# Nanobody substitutions against a PIN family toxin

The target was the PIN family toxin component of a toxin-antitoxin system from Nitrospirota: MKVVIDCNIFISAGLNRGTCRDLIYELIEHHTVYFSPEIIEEYTVVINRPKFQKVPAFNLILQDLGTVAIIVKPVQLSFKLADPNDETYLATALTAKANVIITGNKKHFPLDEYEGVKILSPREFLDLL

Starting nanobody (both chains numbered sequentially, not by an antibody scheme): EVQLVESGGGQVETGGSLRLSCQASGSTLSSSATAWFRQRPGKEREFVATILSAFGTITYGSSVKGRFTISRDNAKSTVYLQMNSLKPEDTAVYYCYAGRYRRESWGQGTQVTVSS

Predicted complex (target, then binder):
């Protein structure tokens, strides 16, 4: 599947062995992951936070994602969301013609789907496989 | 598996410079995350700098930003840490780190001592 990954999934994967880490490596192995420059910047800002800098897993996961990621330049949305960062994820997914945005915060997206792009939790995505 | 050997540590006066090197063997660094950490006397190991090939990522710990520069020469399988404007607070054992998922390595460390 063609996917965009919310930064909160990356944060969870860096902190703990669990569902989010397993998901990211499933995506690296068997799916196509899309980024935009804005999303890359968000991930980079997160790993620079003092509480995360001493956790080597963040660097490992980011390096591994970077070996397979496809970078796109998103087209601006014709509408607004409550959080401008969520607009970036949706614009990236629509530009890439992705199937899914994977997020722990589905409530930030008023619709379950946008022009064929589904909004799924980590568990919901894994249940489709 | 990657084996890491640090070199370039030693004693230097405040305001001086040192360049640390970390030579990798057993595989290449081109697909590895690479970093420097340090352990100051009586402190936990702390982050110094990271260089990734992914997305052009280079990051620094706040205490070293602007004074230290991390770089990598993939052809030589070597990671460098250029340390300028050294302070007594930089006295530590410096560790090279390289890894991929489930296959991470640490060097044995090299001592840096900054005298007043």
């Amino acid at each position: 599947m063609k996917v965009v990954i919310d930064c909160n999934i990356f944060i969870s994967a860096g902190l703990n062995r669990g569902t989010c880490r397993d998901l990211i490596y499933e995506l690296i192995e068997h799916h196509t992951v899309y980024f935009s420059p804005e999303i890359i910047e968000e991930y980079t800002v997160v790993i620079n936070r003092p509480k995360f800098q001493k956790v080597p897993a963040f660097n490992l996961i980011l390096q591994d994602l970077g070996t397979v990621a496809i970078i796109v330049k998103p087209v601006q949305l014709s509408f607004k969301l409550a959080d401008p960062n969520d607009e970036t994820y949706l614009a990236t997914a629509l530009t890439a013609k992705a199937n899914v945005i994977i997020t722990g915060n589905k409530k930030h997206f008023p619709l379950d789907e946008y022009e064929g792009v589904k909004i799924l939790s980590p568990r919901e995505f894994l249940d489709l496989l | 598996e990657v084996q890491l050997v640090e070199s370039g540590g030693g004693q230097v006066e405040t305001g001086g410079s040192l360049r640390l090197s970390c030579q990798a063997s057993g595989s290449t660094l081109s697909s590895s995350a690479t970093a420097w950490f340090r352990q100051r006397p009586g402190k936990e190991r702390e982050f110094v700098a990271t260089i990734l090939s992914a997305f052009g990522t280079i990051t620094y710990g706040s205490s070293v930003k602007g004074r230290f520069t991390i770089s990598r020469d993939n052809a030589k399988s070597t990671v460098y840490l250029q340390m300028n404007s050294l302070k007594p607070e930089d006295t530590a054992v410096y560790y090279c780190y390289a890894g991929r998922y489930r296959r991470e390595s640490w060097g044995q460390g090299t001592q840096v001592t900054v005298s007043s």

All structures and binding outcomes here were computed, and none was measured.

## Alanine 33 to glutamine, tyrosine 101 to isoleucine

In the nanobody's CDR1, Ala33 lay against target Asn59, Leu60 and Gln63, while Tyr101 in CDR3 touched target Arg21 and Tyr25. Predicted affinity fell sharply from the starting design, which remained the parent. No reliable pose emerged. Glutamine may have crowded the helix, but either substitution could have been responsible.

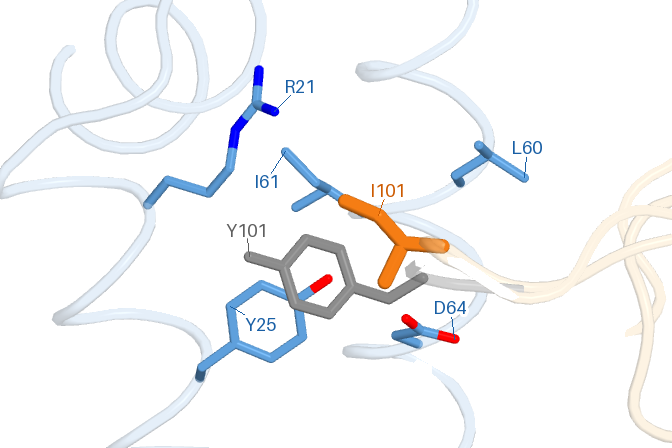
Tyrosine 101 to isoleucine near target Arg21 and Tyr25, with the old side chain gray, the new one orange and target residues blue. Only one of the repeated predictions is pictured each time, with dashes for its possible hydrogen bonds; the description keeps to bonds found in a majority of the models.

## Serine 32 to isoleucine, threonine 50 to valine

Ser32 in CDR1 grazed target Gln63, and Thr50 in CDR2 hydrogen-bonded to target Asn59. Computed binding went down steeply. The variant could not be placed with confidence, so the cause stayed uncertain, although valine lacks the hydroxyl that made the bond.

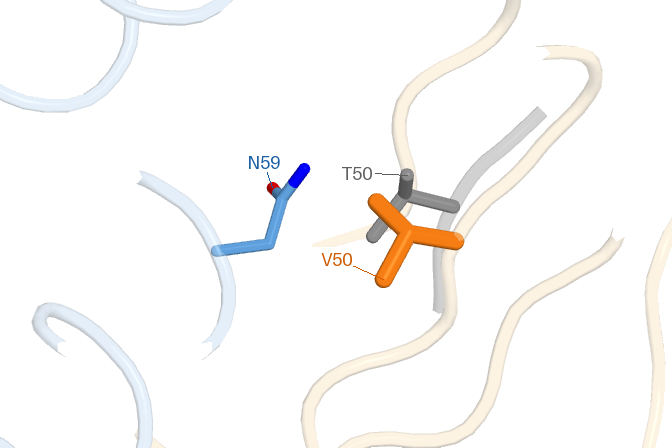
Threonine 50 to valine beside target Asn59.

## Alanine 33 to valine

The methyl group of Ala33 rested on target Asn59, Leu60 and Gln63. This substitution was predicted to destabilize the complex. Valine kept the same neighbors, but Thr50 lost its hydrogen bond to target Asn59, suggesting that the extra bulk nudged the interface out of place.

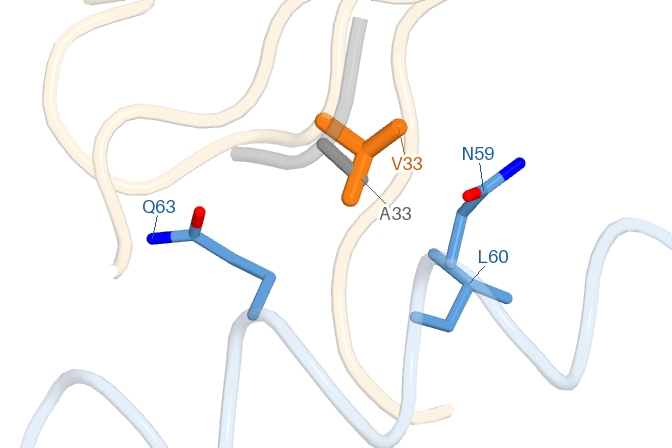
Alanine 33 to valine among target Asn59, Leu60 and Gln63.

## Serine 30 to threonine, serine 53 to alanine

Ser30 in CDR1 only brushed target Gln63, whereas Ser53 in CDR2 bonded to it through both backbone and side chain. Predicted affinity decreased. Thr30 remained peripheral, and Ala53 kept only the backbone bond. The links from Thr50 to target Asn59 and Leu52 to target Gln63 also disappeared. Losing the hydroxyl plausibly contributed, though it was not tested alone.

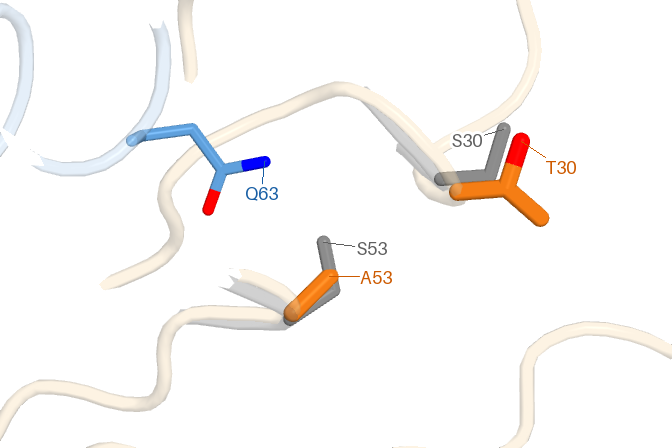
Serine 53 to alanine and serine 30 to threonine around target Gln63.

## Tyrosine 101 to arginine, arginine 102 to tyrosine

Tyr101 leaned on target Arg21 and Tyr25, and its CDR3 neighbor Arg102 had no lasting partner. Predicted affinity rose, and this variant became the parent. Arg101 retained the contact with target Tyr25, adding a salt bridge to Glu29 and a backbone hydrogen bond to Asp64. Tyr102 found no steady partner, and Thr50 lost its hydrogen bond. The swap probably put positive charge within better reach of the target's acidic residues.

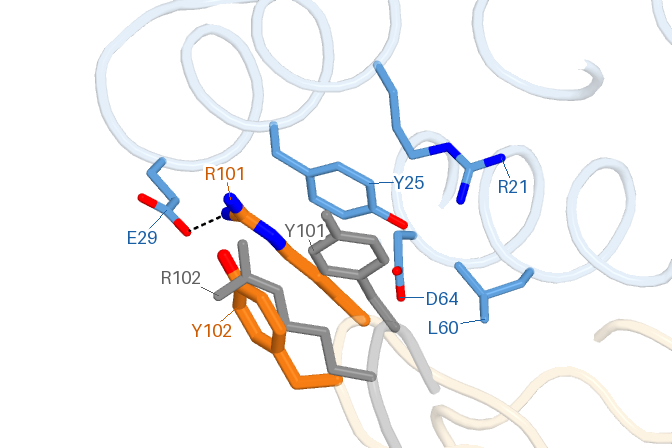
Tyrosine 101 to arginine and arginine 102 to tyrosine near target Tyr25, Glu29 and Asp64.

## Alanine 33 to valine in the Arg101 parent

Here Ala33 touched target Asn59 and Gln63. Computed binding went down. Valine additionally reached target Leu60, but framework Phe37 parted from target Lys54, and Tyr97 in CDR3 from target Pro56. As before, a larger residue here seemed to loosen contacts elsewhere.

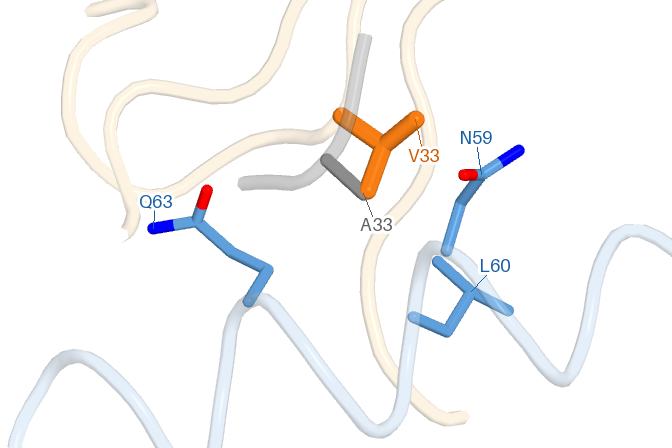
Alanine 33 to valine against target Asn59, Leu60 and Gln63.

## Phenylalanine 55 to asparagine, arginine 101 to phenylalanine

Phe55 in CDR2 covered a hydrophobic patch formed by target Phe35, Ile40, Leu62, Gly66, Ala69 and Ile71. Arg101 engaged target Tyr25, Glu29 and Asp64. The pair was predicted to destabilize the complex severely. No dependable pose was found, perhaps because both nonpolar packing and a charge pair had been removed.

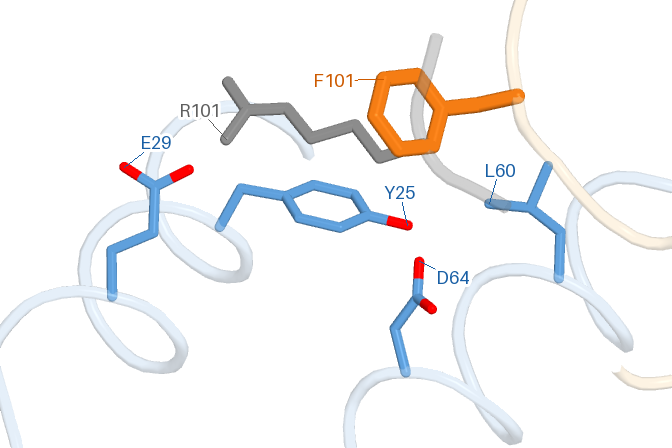
Arginine 101 to phenylalanine, drawn on the parent's pose near target Tyr25, Glu29 and Asp64.

## Glycine 99 to arginine, arginine 101 to aspartate

Gly99 in CDR3 skimmed target Leu60, and Arg101 paired with target Glu29. Predicted affinity dropped a long way, leaving the binding geometry unresolved. Aspartate could have been repelled by the target's acidic residues, and arginine may not have fitted where glycine had been.

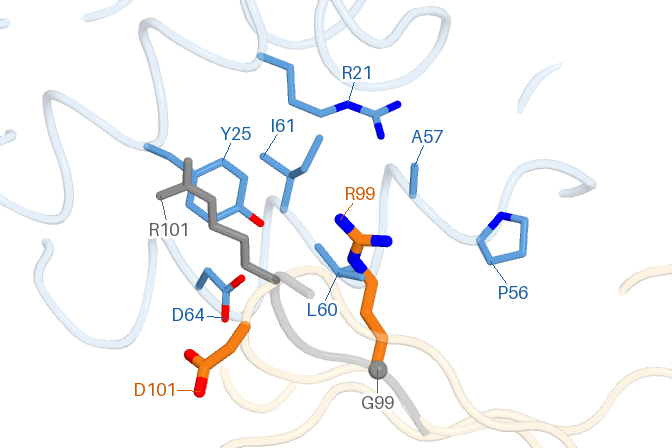
Arginine 101 to aspartate and glycine 99 to arginine, drawn on the parent's pose near target Leu60 and Asp64.

## Phenylalanine 55 to valine

The ring of Phe55 spanned the target patch around Phe35, Ile40 and Ile71. With this substitution alone, predicted affinity decreased greatly. The model gave no trustworthy pose. Valine is also hydrophobic, so the patch probably needed the size or flat shape of the ring.

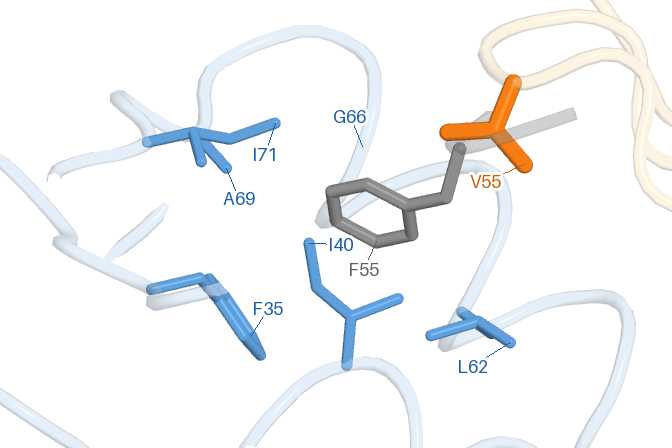
Phenylalanine 55 to valine, drawn on the parent's pose by target Phe35, Ile40, Leu62 and Ile71.

## Arginine 100 to tyrosine

Arg100 in CDR3 made only glancing contact with target Leu60 and Asp64. Computed binding went up, and the substitution was carried forward. Tyrosine was just as marginal, but new hydrogen bonds joined the Ser31 backbone to target Gln63, Thr59 to target Asn48, and Arg101 to target Thr67. Meanwhile, Ala33 left target Asn59 and Arg101 lost its bridge to target Glu29. The benefit appeared indirect, possibly a resettling of the loops.

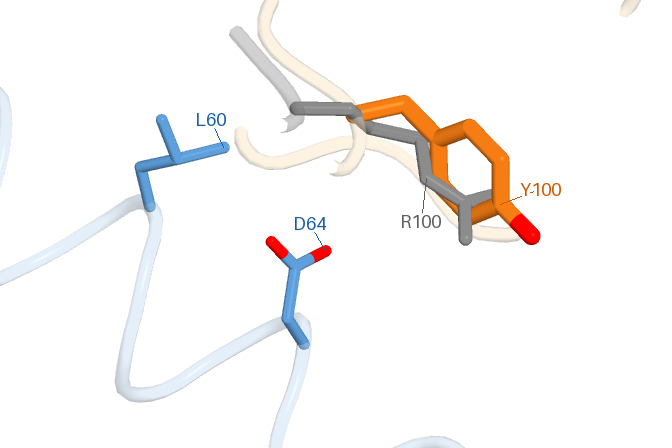
Arginine 100 to tyrosine beside target Leu60 and Asp64.

## Threonine 50 to asparagine, threonine 57 to isoleucine

In CDR2, Thr50 now touched target Asn59 without a hydrogen bond, and Thr57 sat loosely by target Thr44, Ile47 and Leu62. The substitutions were predicted to stabilize the complex, and both entered the parent. Asn50 hydrogen-bonded to target Asn59, and Ile57 packed against target Leu62. Framework Glu44 gained a salt bridge to target Lys54, although several CDR2 contacts with target Gln63 lapsed. Each new side chain matched its partner's polarity, so either or both may have helped.

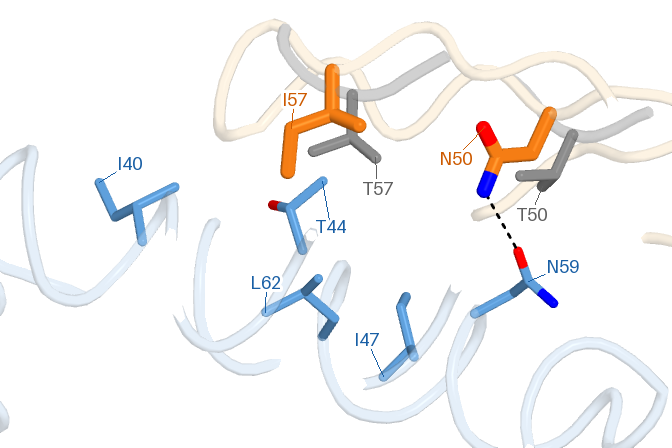
Threonine 57 to isoleucine and threonine 50 to asparagine near target Ile47, Asn59 and Leu62.

## Leucine 52 to isoleucine, glutamate 104 to histidine

Leu52 in CDR2 lay on target Asn59 and Leu62. Glu104 in CDR3 formed a salt bridge with target Arg17 and touched target Leu60. Predicted affinity fell steeply. Ile52 contacted target Leu62 and Gln63, while His104 had no stable partner. Arg101 regained target Glu29, but Tyr97 and Tyr102 lost hydrogen bonds to target Pro56 and Glu29, respectively. The missing Arg17 bridge was a plausible cause, though altered branching at position 52 could also have mattered.

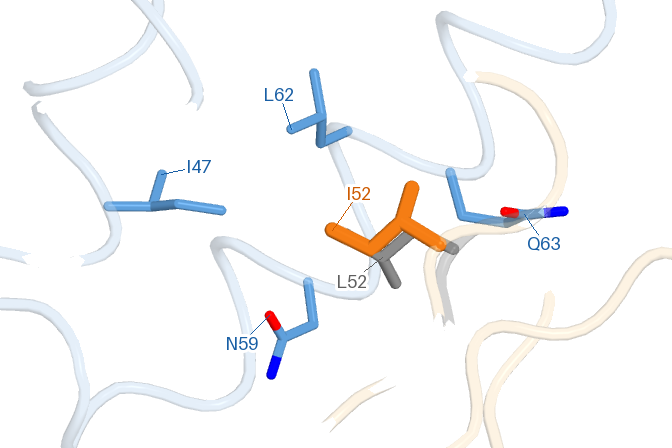
Leucine 52 to isoleucine among target Asn59, Leu62 and Gln63.

## Isoleucine 57 to leucine, tyrosine 100 to arginine

Ile57 rested on target Leu62, and Tyr100 hovered at the edge of target Leu60 and Asp64. Computed binding went far down. Leu57 touched target Ile40 instead, and Arg100 stayed peripheral. Arg101 lost its salt bridge to target Asp64 and its bond to target Thr67, and Tyr102 released target Glu29. Restoring arginine probably undid the earlier gain at position 100, but leucine's share was unknown.

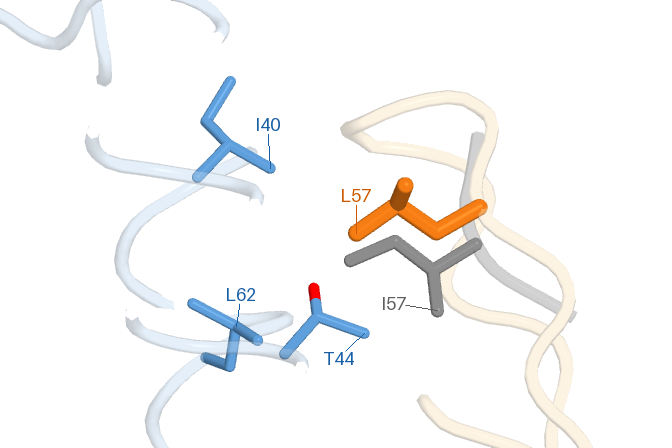
Isoleucine 57 to leucine near target Ile40, Thr44 and Leu62.

## Phenylalanine 55 to leucine, tyrosine 97 to aspartate

Phe55 occupied its hydrophobic patch, now including target Leu65, while Tyr97 packed against target Pro56 and hydrogen-bonded to its backbone. The variant showed a large decrease in predicted affinity. The nanobody shifted, and Leu55 no longer reached target Leu62, Leu65 or Ala69. Asp97 bonded to target Gln63 but lay close to target Asp64. Reduced packing and repulsion between like charges may both have contributed.

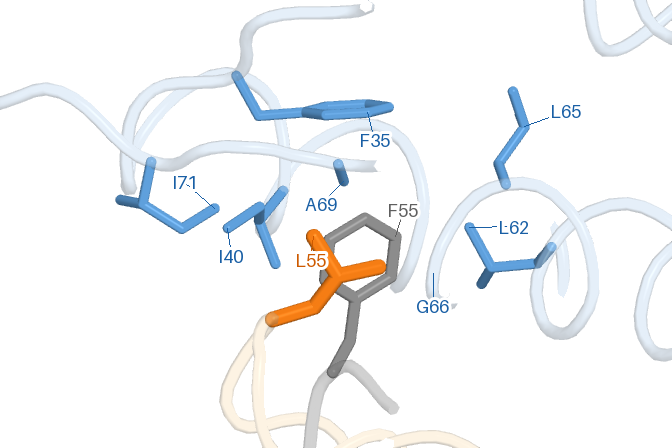
Phenylalanine 55 to leucine by target Phe35, Ile40, Leu62 and Ile71.

## Alanine 33 to proline, tyrosine 100 to asparagine

Ala33 sat against target Asn59 and Gln63, and Tyr100 lightly touched target Leu60 and Asp64. Predicted affinity declined sharply, and no convincing complex was modelled. Proline may have distorted the backbone, or asparagine may have removed the tyrosine's indirect support.

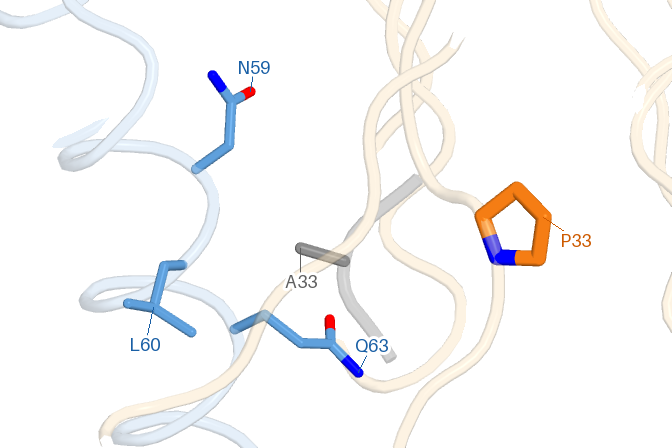
Alanine 33 to proline, drawn on the parent's pose beside target Asn59, Leu60 and Gln63.

## Phenylalanine 55 to valine, tyrosine 100 to asparagine

Phe55 filled the target's nonpolar patch, whereas Tyr100 scarcely met target Leu60 and Asp64. Together the substitutions were predicted to destabilize the complex greatly. The pose was uncertain. Valine at 55 had been similarly damaging alone in an earlier parent, so little could be inferred about asparagine.

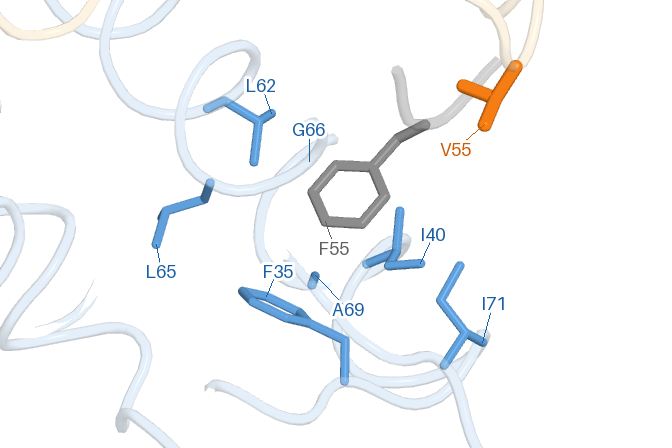
Phenylalanine 55 to valine, drawn on the parent's pose near target Phe35, Leu62, Leu65 and Ile71.

## What the predictions favored

The best design carried Asn50, Ile57, Tyr100, Arg101 and Tyr102. Its interface was confidently modelled, and its predicted affinity was far above the starting design's.

Final sequence: EVQLVESGGGQVETGGSLRLSCQASGSTLSSSATAWFRQRPGKEREFVANILSAFGIITYGSSVKGRFTISRDNAKSTVYLQMNSLKPEDTAVYYCYAGYRYRESWGQGTQVTVSS

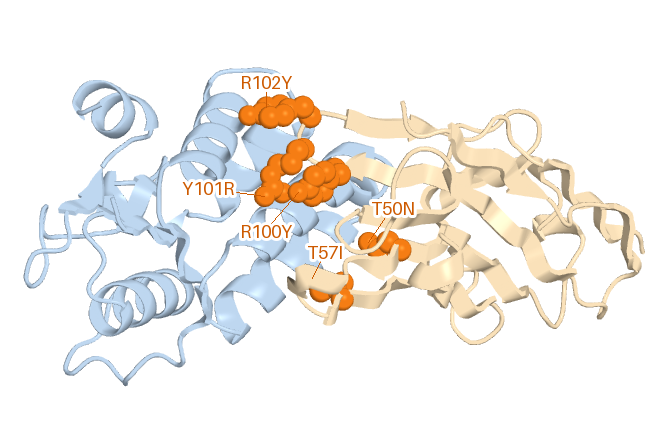
The final complex, with the target pale blue, the nanobody pale orange and substituted side chains as orange spheres.

The predictions favored a large aromatic residue at nanobody position 55, covering the target patch around Phe35, Ile40, Leu62 and Ile71. Beside it, Leu52 and Ile57 supplied nonpolar packing against target Leu62. Position 33 did best as a small alanine, Asn50 offered a polar partner to target Asn59, and the backbones of Ser31, Ser53 and Ala54 held target Gln63.

In CDR3, the favored arrangement put Arg101 by target Asp64 and Thr67, Glu104 by target Arg17, Tyr97 on target Pro56, and Tyr102 by target Tyr25 and Glu29. Tyrosine was preferred to arginine at 100 despite little direct contact. Framework Phe37, Glu44 and Phe47 extended the interface along target Gln53, Lys54 and Pro56.

The clearest things to avoid were shrinking Phe55 and enlarging Ala33. Evidence from paired substitutions also argued, less firmly, against acidic residues at 97 or 101 and against removing the charge at 104.